User: My target is a bacterial DUF503 domain-containing protein: MVVAVLELTLTFYAESLKDKRSVVKRVLSRARSEFNVSAAEVDELDNPGGAVVAFSSVGSDRRYLEGQIMKLEEFVDRLEIAEIVDAHRELLNL
The starting design is an antibody Fv: VH: QVQLQQPGAELVKPGASVKLSCKASGYTFTNYDMHWVKQRPGRGLEWIGRIIPRLDLTKYNEKFKSKATLTVDKPSSTAYMQLSSLTSEDSAVYYCARGGKNNIIALGYWGQGTTVTVSS VL: QAVVTQESALTTSPGETVTLTCRSSTGDLTEDHPVNWVQEKPDHLFTGLIGGDNERFPGVPARFSGSLIGNKAALTITGAQTEDEAIYFCALKTEKQKVFGGGTKLTVL

Predicted complex (target, then binder):
Amino acid sequence: MVVAVLELTLTFYAESLKDKRSVVKRVLSRARSEFNVSAAEVDELDNPGGAVVAFSSVGSDRRYLEGQIMKLEEFVDRLEIAEIVDAHRELLNL
Amino acid sequence: QVQLQQPGAELVKPGASVKLSCKASGYTFTNYDMHWVKQRPGRGLEWIGRIIPRLDLTKYNEKFKSKATLTVDKPSSTAYMQLSSLTSEDSAVYYCARGGKNNIIALGYWGQGTTVTVSS
Amino acid sequence: QAVVTQESALTTSPGETVTLTCRSSTGDLTEDHPVNWVQEKPDHLFTGLIGGDNERFPGVPARFSGSLIGNKAALTITGAQTEDEAIYFCALKTEKQKVFGGGTKLTVL
């Protein structure tokens, strides 16, 4: 069993935590509608100007999962809702 | 009124470096990314990179990673691009451009460009 | 190696509606592919027209609009005017890089 994890550090211009949560919700919602992934904000929760979001999926094919998280990162970047300032990718054999 | 002021021209020799400036006014400098674009006659536009002034954080087009260095001076609201090891291929007009709020691809406001001429 | 393709030249007349298109070599453009439109007038005068949200930048005339037509991005000028004679570039992000189209020279006769 292979588990893929993609962690993205995002920045954006928001004046309040309410505005930030709207931005983050859009990123997570668009990603889940296009990809079969679990998604959540996982860090920087109290930072109006940034967030860390994570995505995960499970499968049996390592190459397929690697391709999926690469496409997911490109998708989030292409949306132009937030700027990706760091990305961490990990595949776990369990 | 958003304005981006650039020097009109720079004449430089091959092998030298040049530092181009872009003085921003009419908005909060740290609230927007600054982009740099190259234009050669008849060859369209090439994106060089962008800097996030709030984070002092850069991203480059792979073609320009060893050519261009982007910096900012926040107190003066000025963005800089240094071009190194100049060749004739670097002769072009260079623009700074600012995007919209939460719309970072949309280059709405442009400087008038600096014409860099690399000649012996 | 992404290529963004635009018509190289178009001719229109004052009062006509004209549509410029923008296509990516990496695939079809959808609602998830923001496209920026910019205008170049003589002496290197660049002005952003349309943001990736298809909103006009401040001061841009209402005759300019951005849209998605089929698998391409489109800039429509409804009721072209002689001052609209210019070069129009689209820009989009592909393979994590901002890429400009080659530009469309619009002539208004």
How does it sit?

Model: All structures and binding outcomes here are computed predictions, not measurements. Numbering is sequential along each chain. Binder residues are marked HC (heavy chain) or LC (light chain), and unmarked residues are the target's.

The HC loops lie against Thr11, Tyr13, Glu80 and Val85, with HC Arg50 pairing with Glu83. The LC faces a helical surface, where LC Asp32 forms a salt bridge with Arg30, LC His33 meets Arg78, and LC Lys93 and LC Lys96 pair with acidic residues. Each trial edits the best design so far, the template.

User: What happens with HC leucine 55 to phenylalanine and HC leucine 57 to valine?

Model: The pair is predicted to be damaging and is dropped. The leucines rest against Thr11 and Val85, respectively. The edited binder cannot be placed reliably, so its contacts are unknown, and neither edit can be blamed alone.

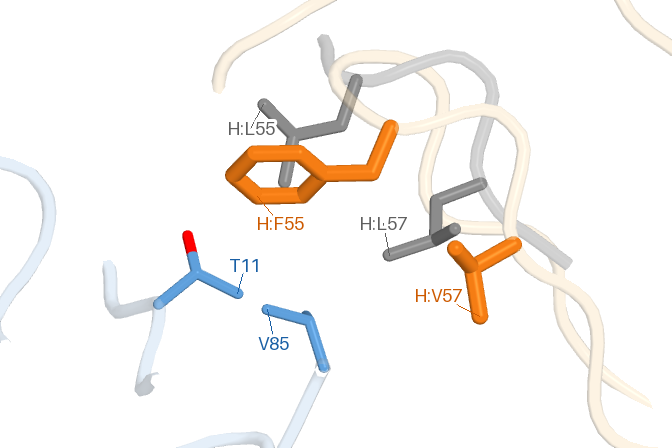
HC leucine 55 to phenylalanine and leucine 57 to valine, with old side chains gray, new ones orange, and target Thr11 and Val85 blue. In every panel, a dashed line is a polar contact in that particular model; a bond that most other predictions lack is treated as absent in the text.

User: And LC threonine 94 to histidine?

Model: This is expected to enhance affinity, and it enters the template. Neither side chain makes lasting contact with the target, so the contacts do not explain the gain.

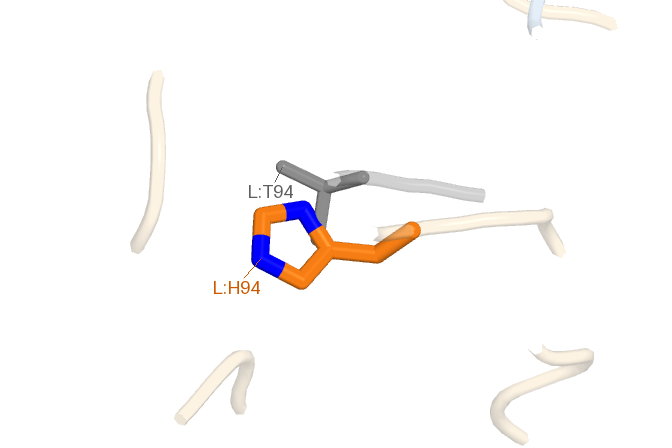
LC threonine 94 to histidine, with no target residue near enough to draw.

User: LC aspartate 32 to serine?

Model: It is predicted to be tolerated, with no clear gain, so the template stays. Serine gives up the Arg30 salt bridge and Leu79 packing, but avoids the like charge of Glu34 and adds a hydrogen bond to Arg78. These changes may cancel out.

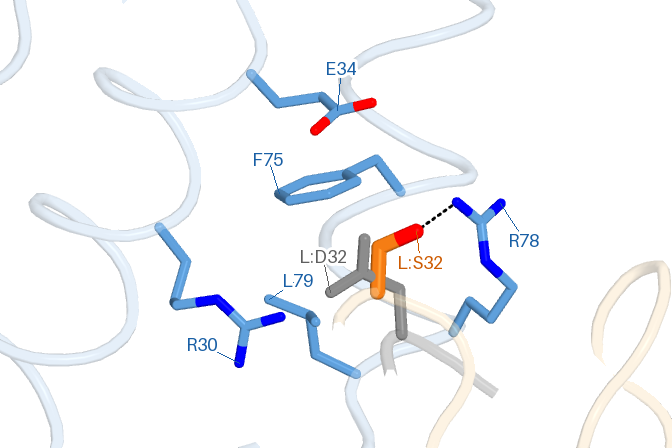
LC aspartate 32 to serine, near target Arg30, Glu34, Phe75, Arg78 and Leu79.

User: What about HC asparagine 103 to lysine, HC isoleucine 104 to serine and LC lysine 93 to leucine?

Model: That design is far less likely to bind, by the model, and is discarded. In the template, the HC pair only grazes the target, while LC Lys93 forms salt bridges with Asp77 and Glu83. Losing that charge is a plausible cause, but the edits come together and yield no dependable structure.

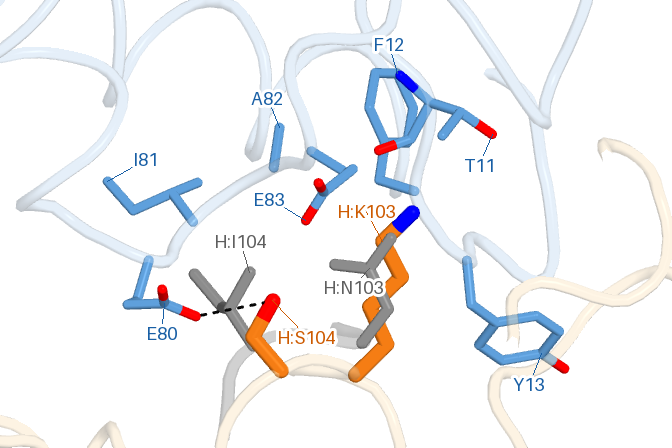
HC asparagine 103 to lysine and isoleucine 104 to serine, near target Glu80, Ala82 and Glu83.

User: LC lysine 96 to tyrosine?

Model: The modelled interface improves, and the edit is kept. The salt bridge to Glu73 goes, but tyrosine lies along Glu73, Glu74 and Asp77 and hydrogen-bonds to the Glu74 backbone. A broad ring may suit this helix better than a flexible positive charge.

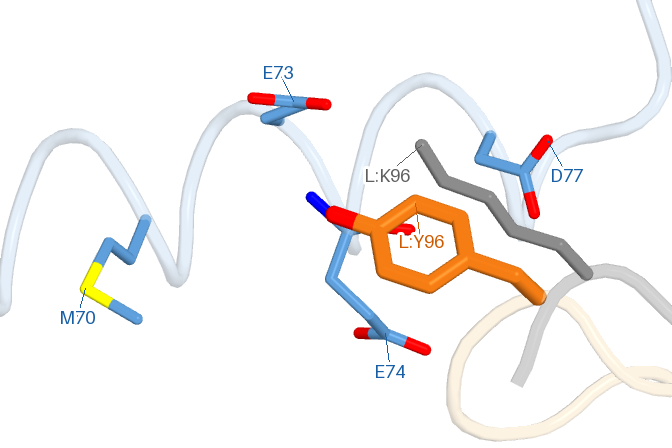
LC lysine 96 to tyrosine, beside target Met70, Glu73, Glu74 and Asp77.

User: HC tyrosine 32 to phenylalanine with LC histidine 33 to valine?

Model: These are expected to reduce affinity, so neither is kept. HC Phe32 gains contact with Tyr13, but LC Val33 only brushes Arg78, where histidine packs and hydrogen-bonds. That loss may outweigh the gains, though this trial does not isolate it.

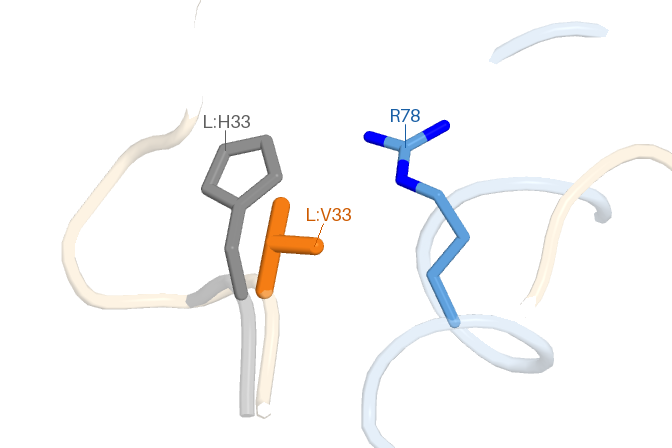
LC histidine 33 to valine, beside target Arg78.

User: How does LC aspartate 53 to tyrosine fare?

Model: It is predicted to be advantageous and joins the template. Aspartate has no stable contact, whereas tyrosine reaches Arg26 and hydrogen-bonds to the Leu79 backbone. The longer side chain seems to bring an idle position into the interface.

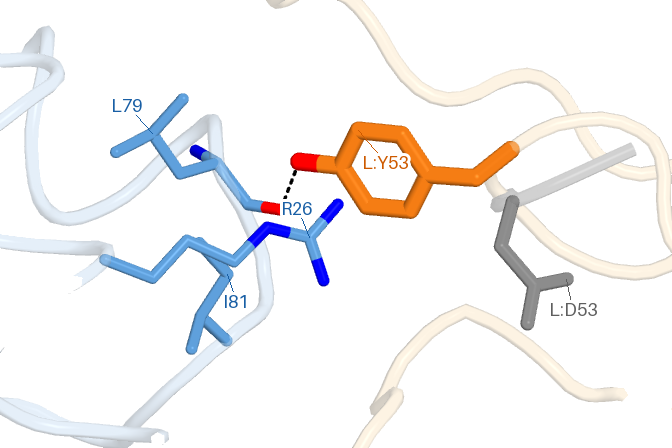
LC aspartate 53 to tyrosine, near target Arg26, Leu79 and Ile81.

User: On the HC, what about arginine 54 to lysine, isoleucine 104 to proline and isoleucine 105 to asparagine?

Model: By the model, binding becomes more likely, and all three carry forward. HC Lys54 keeps the hydrogen bond to Thr11, bonds to the Phe12 backbone and touches Tyr13. HC Pro104 loses its predecessor's backbone bond and packing with Glu80 but stays against Glu83. HC Asn105 still meets Glu80 and adds a hydrogen bond to Glu83. The added polar contacts may help, but no single edit can take the credit.

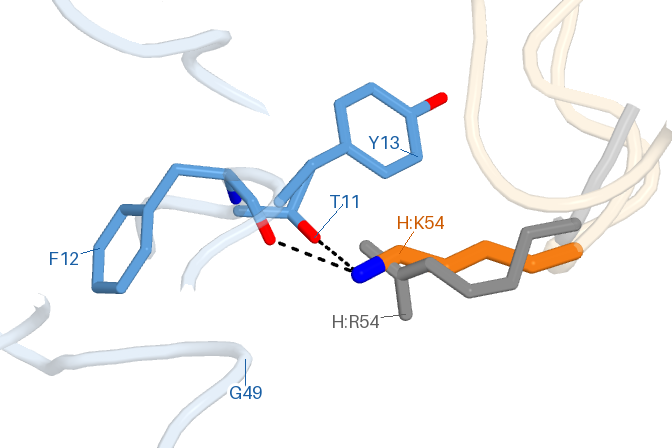
HC arginine 54 to lysine, near target Thr11, Phe12, Tyr13 and Gly49.

User: HC lysine 54 to serine with LC aspartate 32 to isoleucine?

Model: The modelled interface deteriorates, so the template stands. Serine appears too short to reach Thr11, Phe12 or Tyr13. Isoleucine sits against Glu34 and Phe75 but forfeits the Arg30 salt bridge. Either loss could matter.

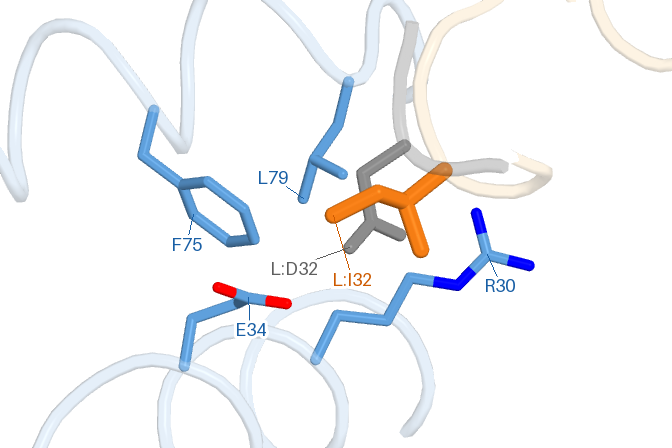
LC aspartate 32 to isoleucine, near target Arg30, Glu34, Phe75 and Leu79.

User: HC asparagine 31 to valine?

Model: Expected affinity is about the same, and the edit is not adopted. Valine makes fuller contact with Tyr13, but HC Asp33 loses its hold on that same residue, perhaps offsetting the gain.

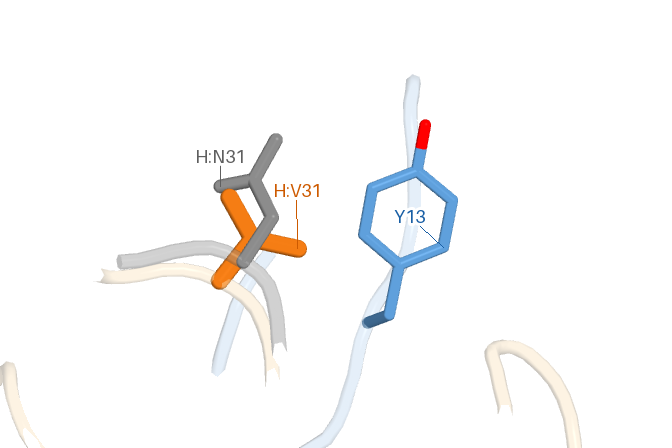
HC asparagine 31 to valine, beside target Tyr13.

User: LC tyrosine 96 to aspartate?

Model: This is predicted to be severely damaging, so tyrosine stays. The ring's packing against Glu73 and Asp77 disappears, along with its hydrogen bond to Glu73. Aspartate also puts a negative charge beside Asp77, probably adding repulsion to the lost contact.

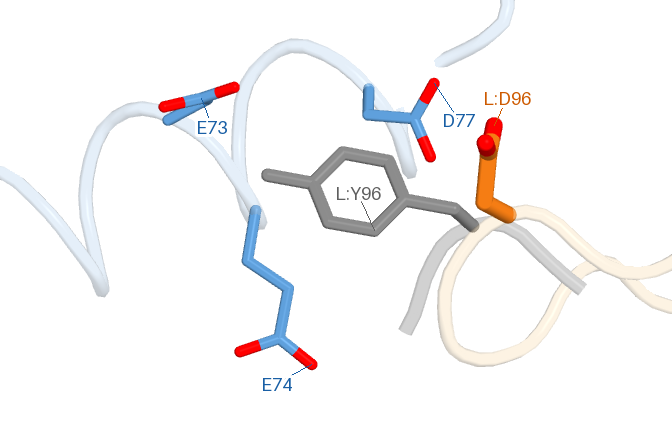
LC tyrosine 96 to aspartate, near target Glu73, Glu74 and Asp77.

User: HC asparagine 31 to aspartate with HC tyrosine 32 to methionine?

Model: Together they are expected to enhance affinity, and both enter the template. Each position goes from skimming Tyr13 to packing against it, although HC Asp33 and HC Lys54 lose contact with it. A better fit around that ring may be the reason, with each edit's share unknown.

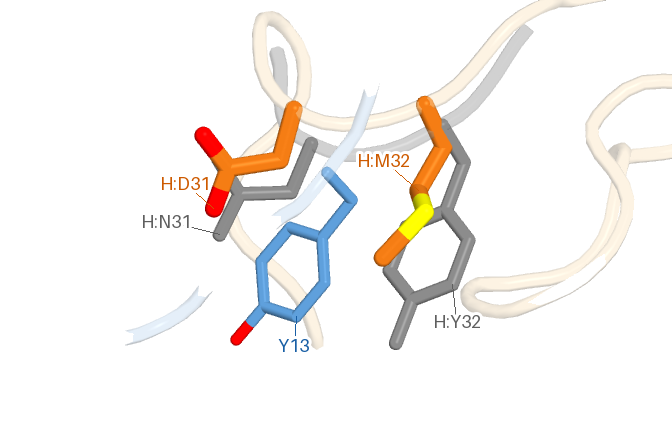
HC asparagine 31 to aspartate and tyrosine 32 to methionine, beside target Tyr13.

User: HC asparagine 102 to leucine?

Model: The model makes this design less likely to bind, and it is set aside. Both side chains scarcely reach Glu80 and Ile81. The cost may be indirect, since LC Glu31 and LC Tyr53 lose contacts with Arg30, and LC Lys93 loses a backbone hydrogen bond to Glu80.

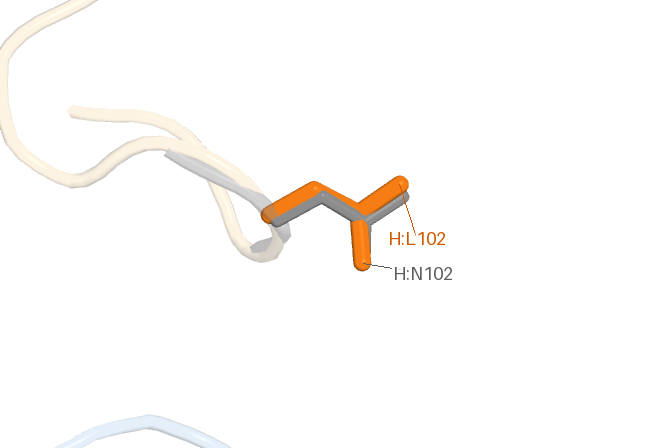
HC asparagine 102 to leucine, with no target residue near enough to draw.

User: LC leucine 92 to proline?

Model: The modelled interface is about as good as before, so leucine remains. Either residue makes only glancing contact with Glu80. LC Lys93 loses its backbone bond here too, suggesting that this bond alone is not decisive.

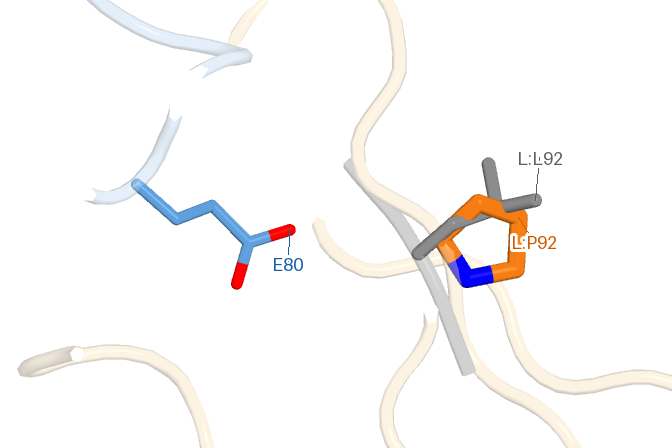
LC leucine 92 to proline, near target Glu80.

User: HC lysine 101 to arginine with HC asparagine 105 to glycine?

Model: The pair is predicted to be tolerated without benefit and is not carried forward. Arginine lies against Tyr13 as lysine does. Glycine trades asparagine's Glu80 packing and Glu83 hydrogen bond for a backbone bond to Glu80. With neighbouring contacts also shifting, the exchange appears roughly even.

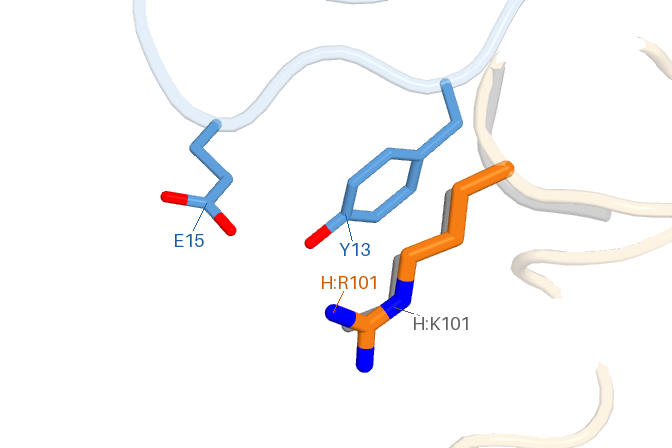
HC lysine 101 to arginine, near target Tyr13 and Glu15.

User: HC aspartate 33 to histidine with LC histidine 33 to glutamine?

Model: These edits are expected to reduce affinity, leaving the template unchanged. Local contacts do not explain it: HC His33 removes a like charge near Glu83, and LC Gln33 preserves the Arg78 contacts. Elsewhere, HC Ile52 loses its Thr11 packing and HC Lys54 its hydrogen bonds to Thr11 and Gly49, which may contribute.

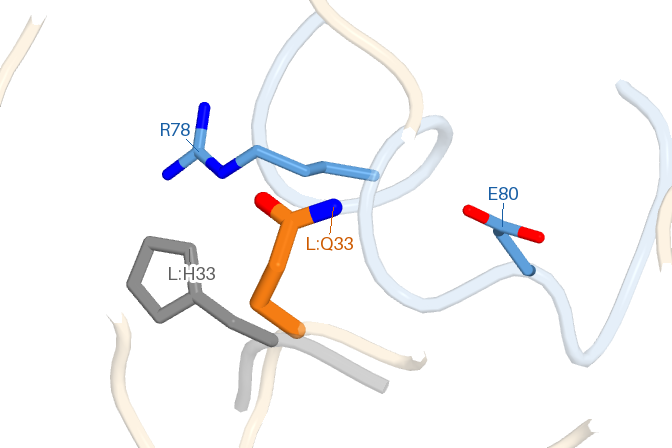
LC histidine 33 to glutamine, near target Arg78 and Glu80.

User: Which design is best overall?

Model: It is the template carrying HC Asp31, Met32, Lys54, Pro104 and Asn105, together with LC Tyr53, His94 and Tyr96: VH: QVQLQQPGAELVKPGASVKLSCKASGYTFTDMDMHWVKQRPGRGLEWIGRIIPKLDLTKYNEKFKSKATLTVDKPSSTAYMQLSSLTSEDSAVYYCARGGKNNPNALGYWGQGTTVTVSS VL: QAVVTQESALTTSPGETVTLTCRSSTGDLTEDHPVNWVQEKPDHLFTGLIGGYNERFPGVPARFSGSLIGNKAALTITGAQTEDEAIYFCALKHEYQKVFGGGTKLTVL

By the model, it is far more likely to bind than the starting design, and its interface is predicted with confidence.

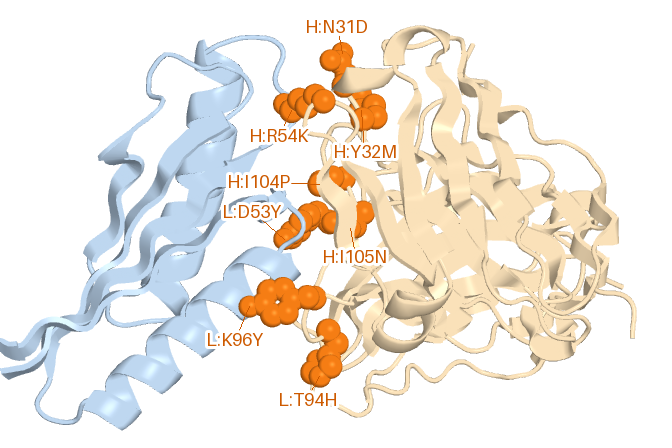
The final complex, with the target pale blue, the binder pale orange and side chains that differ from the start as orange spheres.

User: What does this target want from a binder?

Model: The predictions favor tyrosines at LC 53 and LC 96, each supported by a single-edit trial. The first reaches Arg30, Leu79 and Ile81, and the second covers Glu73, Glu74 and Asp77. LC His94 is also favored, for no evident contact reason.

In the best model, positive and polar side chains meet the acidic patch of Asp77, Glu80 and Glu83, notably HC Arg50, HC Asn103, HC Asn105, LC Lys93 and LC Lys98. HC Asp31 and HC Met32 pack around Tyr13, HC Lys54 bonds to Thr11, HC Leu55 and HC Leu57 cover Val85, and LC His33 holds Arg78. Evidence for these comes from contacts or combined edits, so it is less certain.

The predictions argue against aspartate at LC 96 and leucine at HC 102. More tentatively, they discourage removing the charge of LC Lys93, shortening HC Lys54, resizing the leucines at HC 55 and HC 57, or replacing LC His33.